The target was a G5 domain protein.

Target sequence: MMKNKWKITAAAILGTAGILTAGYLYWCTTLDDKVIWKDVSINWVALQGKTIEAAEKAVQEQFKKDYQDSEITVSLAEKNYEVKIFPVLSLNASREIREAYRPGHGKWYVRGMDKIKLKDQEPVSLEILPKASEPEKLDEAIRKTGIEKVNTVKETTWDQDKTSRK

Starting binder sequence: QPKRPVRRLKNAENISDFLDEAMPDILEFINRGLPAIVLVKQPDGTYEGERIFILPDGTEITVTTRFPIEPARPQ

Co-folded model of the target and the binder:
Amino acid sequence: MMKNKWKITAAAILGTAGILTAGYLYWCTTLDDKVIWKDVSINWVALQGKTIEAAEKAVQEQFKKDYQDSEITVSLAEKNYEVKIFPVLSLNASREIREAYRPGHGKWYVRGMDKIKLKDQEPVSLEILPKASEPEKLDEAIRKTGIEKVNTVKETTWDQDKTSRK
Amino acid sequence: QPKRPVRRLKNAENISDFLDEAMPDILEFINRGLPAIVLVKQPDGTYEGERIFILPDGTEITVTTRFPIEPARPQ
């Protein structure tokens, strides 16, 4: 009977779909980890395979390597006062790291689809700029050089000249 | 040859006044130079920048940035 063949075919299709769904869901249960799946780098630091904590640390360590020797020189009266400014700088990549972590770490039954989607995505390279936003720290660092003891109006130089005339 | 980037200060009579008046400009100047370290992929030494402040009495204070640009970034 043609009706019976159609019902048998529909049942075979539904049974096959059920087996494939169960296999997919089982695969998703094996994908429970706490590492970044996305191929993303921040300031040339690769995040893939790192936990959020390890990624934060790696990005901050690279930030230190890049900027730890950053200096300004304040020049006055032919004297130079060098100021290390790394303590005035900060880098915040937490938002971008959490966004990189999101694929594979939402609903457990989406993990397999996330994994498949990520295989076809191009690597992402992000550049996050530090900021010098600590005016009080910069002010303190400049004053520690001793530059504030230099009078730009050289009354002491004038007094020295009078003393030298002796 | 471009003209020197000069900031004329209105009120600073000493170094402490200079720091108080010029701090926003110094921070802006530093922040303008910071991208060179992140964006440079080739060894070329250091980024250098200069900002000149002229106090009302004519005194010049120059702030120079020197940011090392490390050649060791992998490509």

All structures and outcomes described here were computed rather than measured, and are plausible but unconfirmed predictions.

## Step 1: Positions 34, 60 and 67

Leu34Met + Glu60Asp + Phe67Gly was predicted to bind worse than the starting design, which remained the running best. In the binder's helix, Met34 lost leucine's contacts with target Tyr67 and Lys131. In its pairing strand, Gly67 gave up packing against target Ser70 and Ile85, while position 60 stayed peripheral. Either loss could have been responsible.

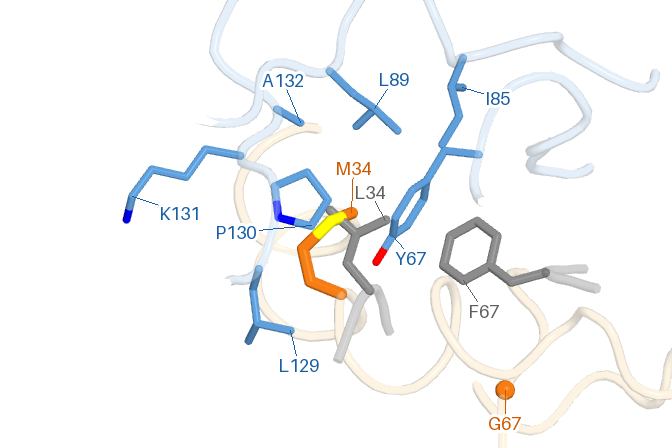
Leu34Met and Phe67Gly (old side chains gray, new orange) with target residues in blue, including Tyr67, Ile85 and Leu89. Each close-up shows one of several predicted models, with close polar atoms joined by dashes; some don't hold up in repeat predictions, and the text doesn't count them.

## Step 2: Positions 27 and 66

Leu27Asp + Arg66Leu made predicted binding far worse and was dropped. The variant could not be placed reliably. Helix residue Leu27 had rested against target Ala132, Pro135 and Leu138, a nonpolar patch probably ill suited to a charge, although the strand edit may also have contributed.

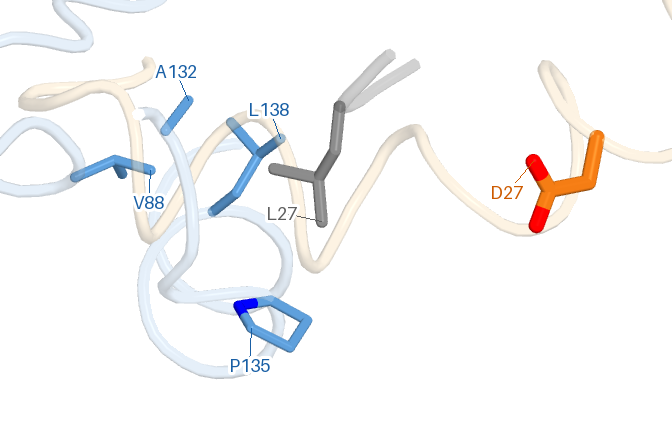
Leu27Asp, overlaid on the earlier pose, with target Ala132, Pro135 and Leu138.

## Step 3: Positions 23 and 35

Met23Trp + Pro35Leu, both in the helix, was also predicted to bind far worse, and gave no dependable complex. Met23 had fitted against target Pro135, Leu138 and Asp139, and Pro35 against target Leu129. A rigid indole may have been too bulky to replace flexible methionine.

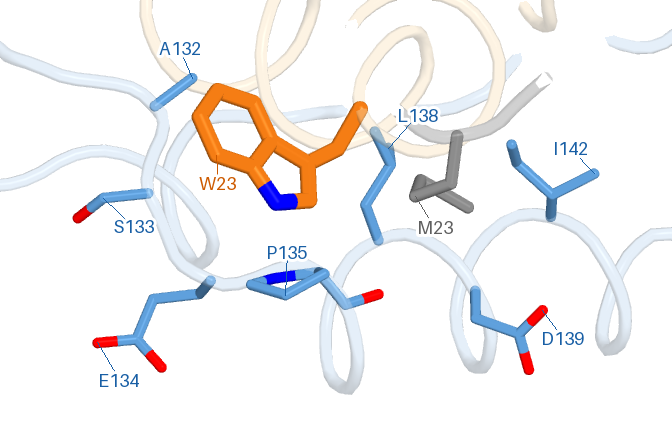
Met23Trp, overlaid on the earlier pose, with target Pro135, Leu138 and Asp139.

## Step 4: Positions 17 and 73

Asp17Glu + Arg73Lys was predicted to bind better and became the running best. Helix position 17 made no lasting contact in either form, and loop residue Lys73 lost arginine's packing on target Trp44 and salt bridge to target Asp66. These local changes did not explain the gain. Elsewhere, binder Arg66 formed a salt bridge with target Glu71, which may have helped.

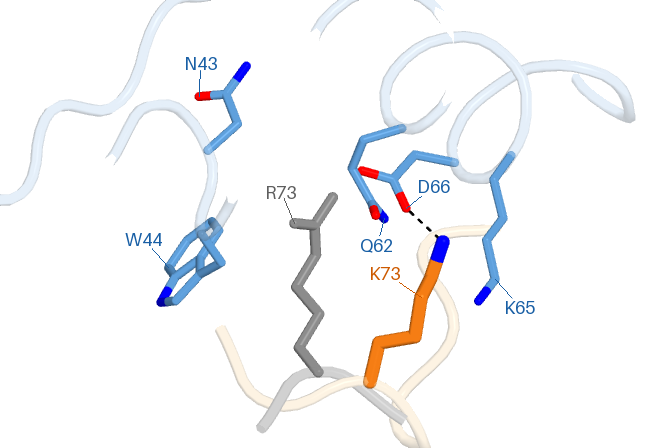
Arg73Lys with target Trp44 and Asp66.

## Step 5: Positions 13 and 19

With Glu13Thr + Leu19Tyr, the design was predicted to bind worse. Loop position 13 stayed off the interface. In the helix, Tyr19 still touched target Ile142 but exchanged Arg143 for Ile147 and Glu148, and binder Ser16 lost its hydrogen bond to that arginine. The larger ring may have unsettled this end of the helix.

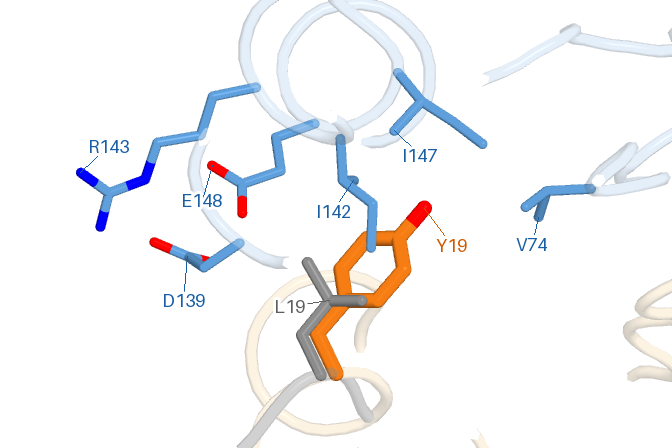
Leu19Tyr with target Ile142, Arg143, Ile147 and Glu148.

## Step 6: Positions 64 and 66

Predicted binding was worse after Thr64Arg + Arg66Lys. Both strand positions kept their backbone hydrogen bonds, and Arg64 added packing on target Thr73 and a hydrogen bond to target Ser75. The shorter Lys66, however, lost the packing and salt bridge with target Glu71, possibly outweighing those additions.

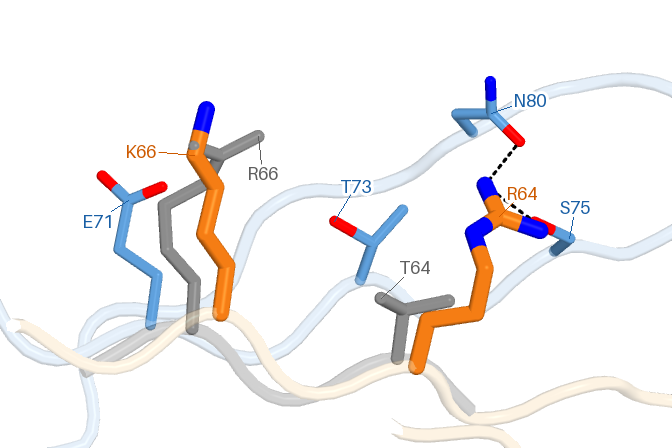
Thr64Arg and Arg66Lys with target Glu71, Thr73 and Ser75.

## Step 7: Positions 27 and 57

Leu27Ile + Asp57Arg was predicted to bind far worse, with no trustworthy placement on the target. Loop residue Asp57 had made no stable contact, so position 27 was the likelier cause. Isoleucine is nonpolar, but its branch near the backbone may have suited the helix and the patch around target Leu138 poorly.

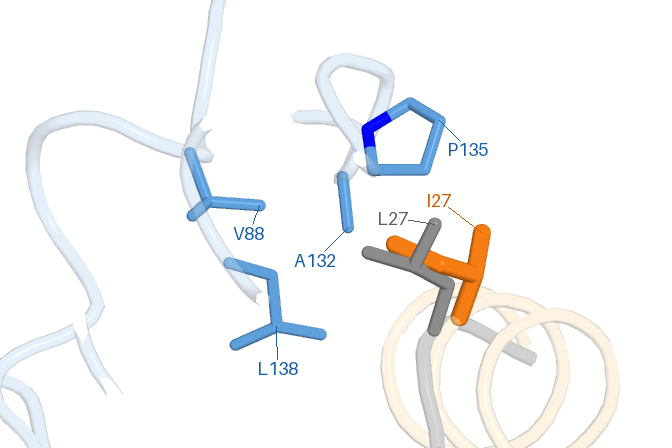
Leu27Ile with target Ala132, Pro135 and Leu138.

## Step 8: Positions 31 and 61

Asn31Leu + Ile61Val gave far worse predicted binding. Helix residue Asn31 had hydrogen-bonded to the backbone of target Ala132, which a leucine side chain cannot do. Leu31 lay against target Pro130 and Lys131 instead, and binder Met23 and Leu27 lost some packing, suggesting that the bond had positioned the helix. Strand position 61 remained marginal.

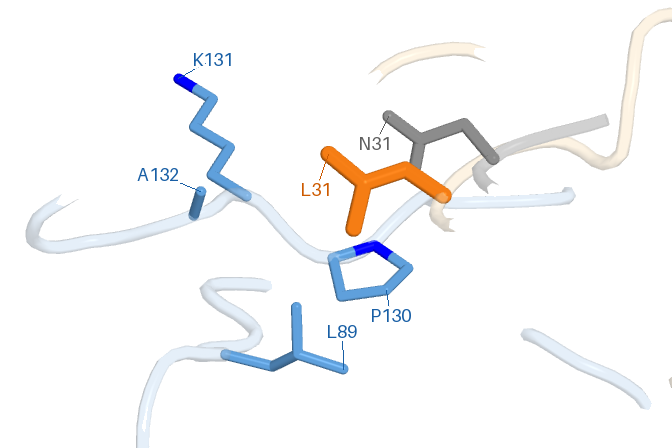
Asn31Leu, with the old binder overlaid on the new pose, beside target Pro130, Lys131 and Ala132.

## Step 9: Positions 35 and 65

Pro35Ala + Thr65Ile was predicted to bind better, and both edits were carried forward. Ala35 only grazed target Leu129, where proline had packed, but alanine generally suits a helix better. On the strand, Ile65 kept threonine's contact with target Ile72 while offering a fully nonpolar surface. Either effect could have helped.

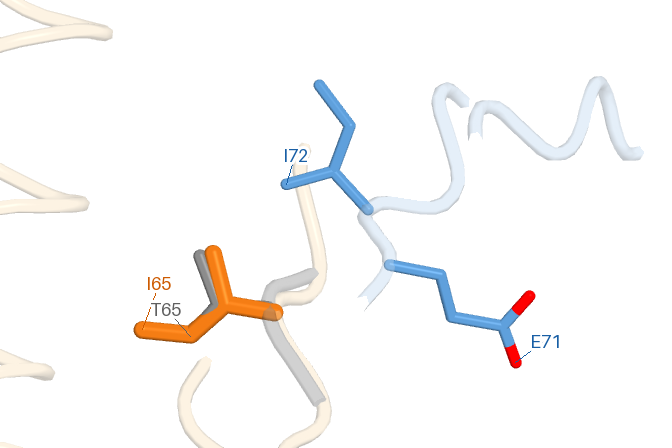
Thr65Ile with target Glu71 and Ile72.

## Step 10: Positions 69, 72 and 74

Ile69Ser + Ala72Arg + Pro74Arg left predicted binding about the same and was not kept. In the binder's terminal loop, Arg72 gained a salt bridge to target Asp66, while positions 69 and 74 stopped packing on target Asp66 and Trp44, respectively. Gains and losses may have cancelled.

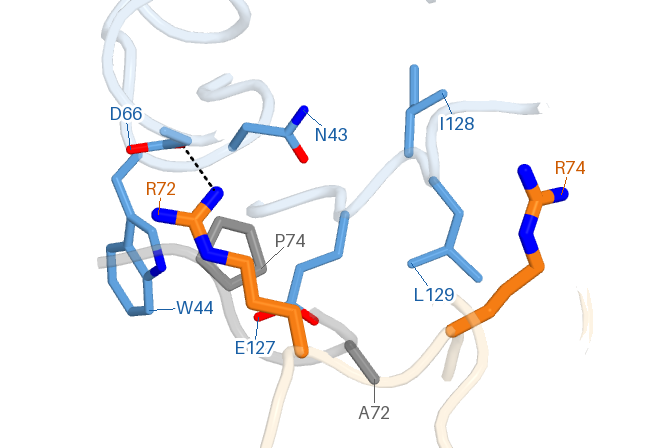
Ala72Arg and Pro74Arg with target Asn43, Trp44, Asp66 and Glu127.

## Step 11: Positions 31 and 57

The Asn31Leu + Asp57Thr variant was predicted to bind worse. Loop position 57 stayed out of contact. As in step 8, the hydrogen bond to target Ala132 vanished and binder Met23 and Leu27 lost packing. The recurrence with a different accompanying edit strengthened the case for Asn31.

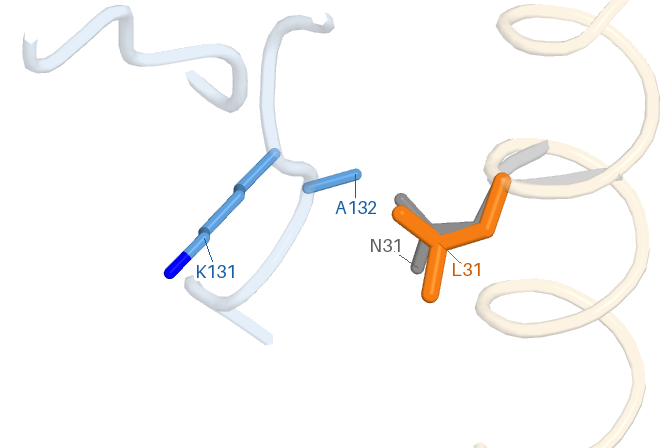
Asn31Leu with target Lys131 and Ala132.

## Step 12: Positions 37, 38 and 65

Ile37Glu + Val38Gly + Ile65Val was predicted to bind better, giving a new running best. Loop positions 37 and 38 had no persistent contacts before or after, and Val65 stayed against target Ile72. Binder Ala72 and Pro74 gained packing on target Glu127 and Leu129, so the benefit may have been indirect. No single edit could be credited.

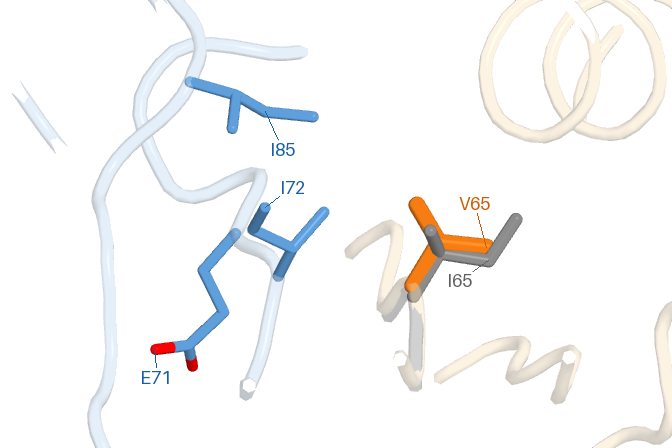
Ile65Val with target Glu71, Ile72 and Ile85.

## Step 13: Positions 63 and 65

Predicted binding was essentially unchanged by Val63Ile + Val65Ile, so the valines stayed. Both larger strand residues still touched target Ile72, with Ile63 also reaching target Val74 and Ile65 target Ile85. This nonpolar surface seemed to accept the extra bulk without rewarding it.

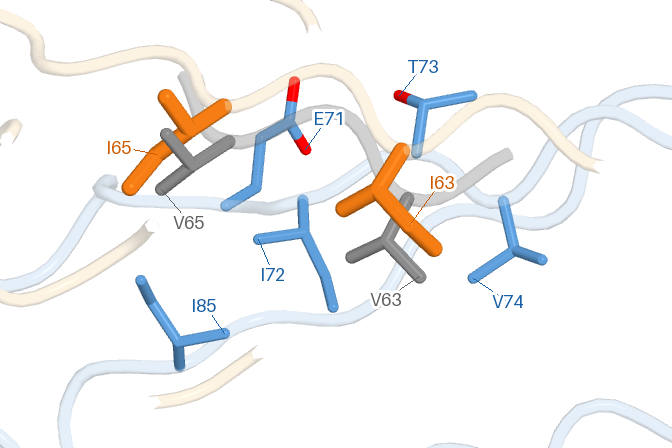
Val63Ile and Val65Ile with target Ile72, Val74 and Ile85.

## Step 14: Positions 19 and 59

Leu19Val + Thr59Asn was predicted to bind about as well as the running best, which was retained. Val19 preserved the contacts with target Ile142 and Arg143 and added Asp139, while strand position 59 lost only a glancing contact with target Leu76. Position 19 apparently tolerated a smaller aliphatic residue more readily than tyrosine.

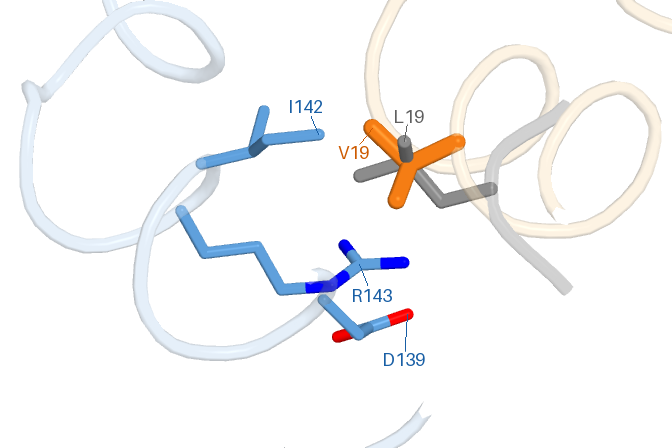
Leu19Val with target Asp139, Ile142 and Arg143.

## Step 15: Positions 23, 66 and 73

Met23Tyr + Arg66Tyr + Lys73Trp was predicted to bind far worse. Tyr23 lost methionine's contact with target Asp139, and uncharged Tyr66 touched target Glu71 without the salt bridge. Trp73 gained contacts with target Trp44 and Glu127, but its loop neighbours lost packing. The result echoed earlier replacements of Met23 and Arg66 without isolating either.

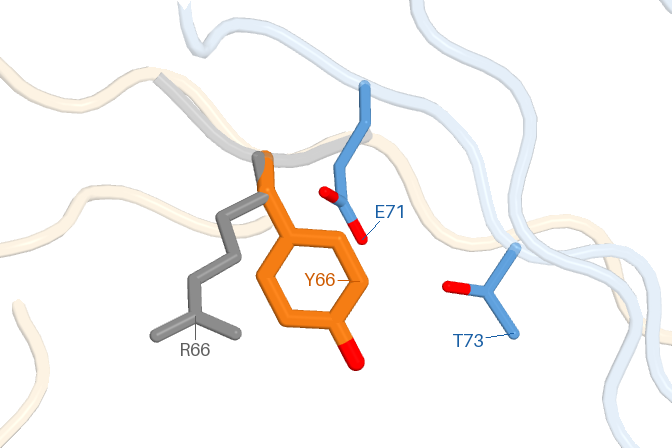
Arg66Tyr with target Glu71 and Thr73.

## Step 16: Positions 35, 64 and 67

Ala35Tyr + Thr64His + Phe67Ser likewise made predicted binding far worse. Tyr35 and His64 added packing on target Leu129 and Thr73, respectively, but Ser67 lost the ring's contacts with target Tyr67 and Ser70. Binder Asp20 also lost a salt bridge to target Arg143. Together with step 1, this suggested that small residues could not replace Phe67.

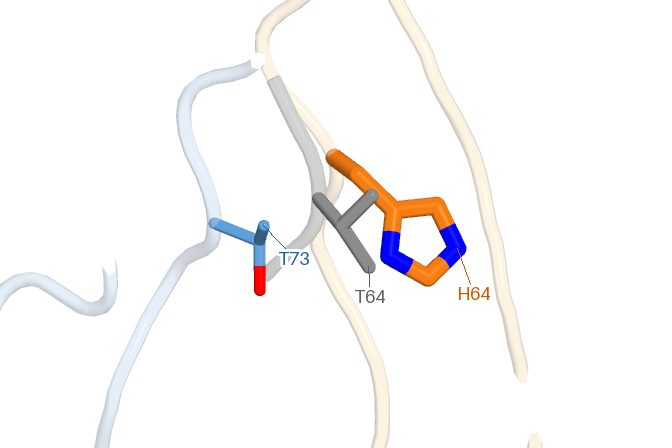
Thr64His with target Thr73.

## Step 17: Positions 34 and 64

Leu34Trp + Thr64His was predicted to bind worse. Trp34 reached target Ile85 and Leu129 but left Lys131, while His64 kept its backbone pairing. Binder Asp20 again lost its salt bridge, and Val63 its contact with target Ile72. The bulky indole may have shifted the helix, though histidine accompanied the lost salt bridge in step 16 too.

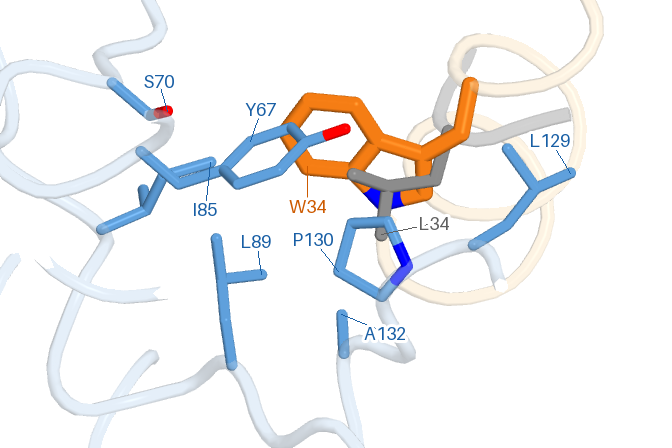
Leu34Trp with target Tyr67, Ile85, Leu89, Leu129 and Pro130.

## Final design and interface preferences

The best design came from step 12 and was predicted to bind far better than the start. It carried Asp17Glu + Pro35Ala + Ile37Glu + Val38Gly + Thr65Val + Arg73Lys.

Final binder sequence: QPKRPVRRLKNAENISEFLDEAMPDILEFINRGLAAEGLVKQPDGTYEGERIFILPDGTEITVTVRFPIEPAKPQ

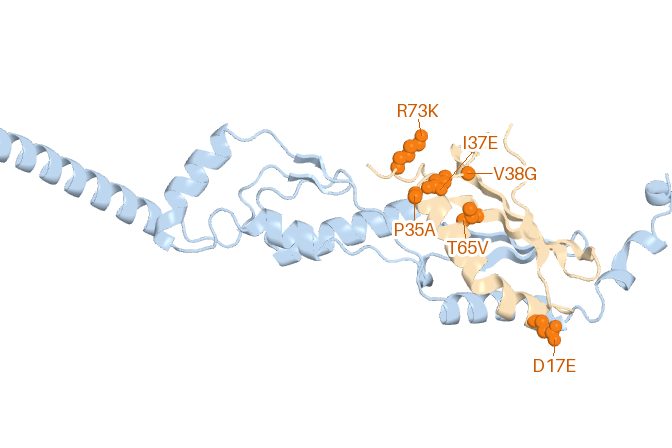
The final complex, with the target pale blue, the binder pale orange and side chains that differ from the start as orange spheres.

The predictions favored an interface carried by a helix and a strand, although edits always came in groups, so individual preferences remained inferences. Along the binder's helix, nonpolar Ile15, Leu19 (or valine), Met23, Leu27, Ile30 and Leu34 covered a target surface including Ile147, Ile142, Leu138 and Leu89. Polar anchors came from Asn31 to the backbone of target Ala132, and from Ser16 and Asp20 to target Arg143.

The binder's strand paired through the backbone at positions 62, 64 and 66 with target Ser75, Thr73 and Glu71. The favored side chains were valine or isoleucine at 63 and 65 against target Ile72, threonine at 64, arginine at 66 for the salt bridge, and phenylalanine at 67.

The predictions argued against aromatic residues at binder positions 19, 23 and 34, large residues at 35, small ones at 67, and replacing Leu27, Asn31 or Arg66.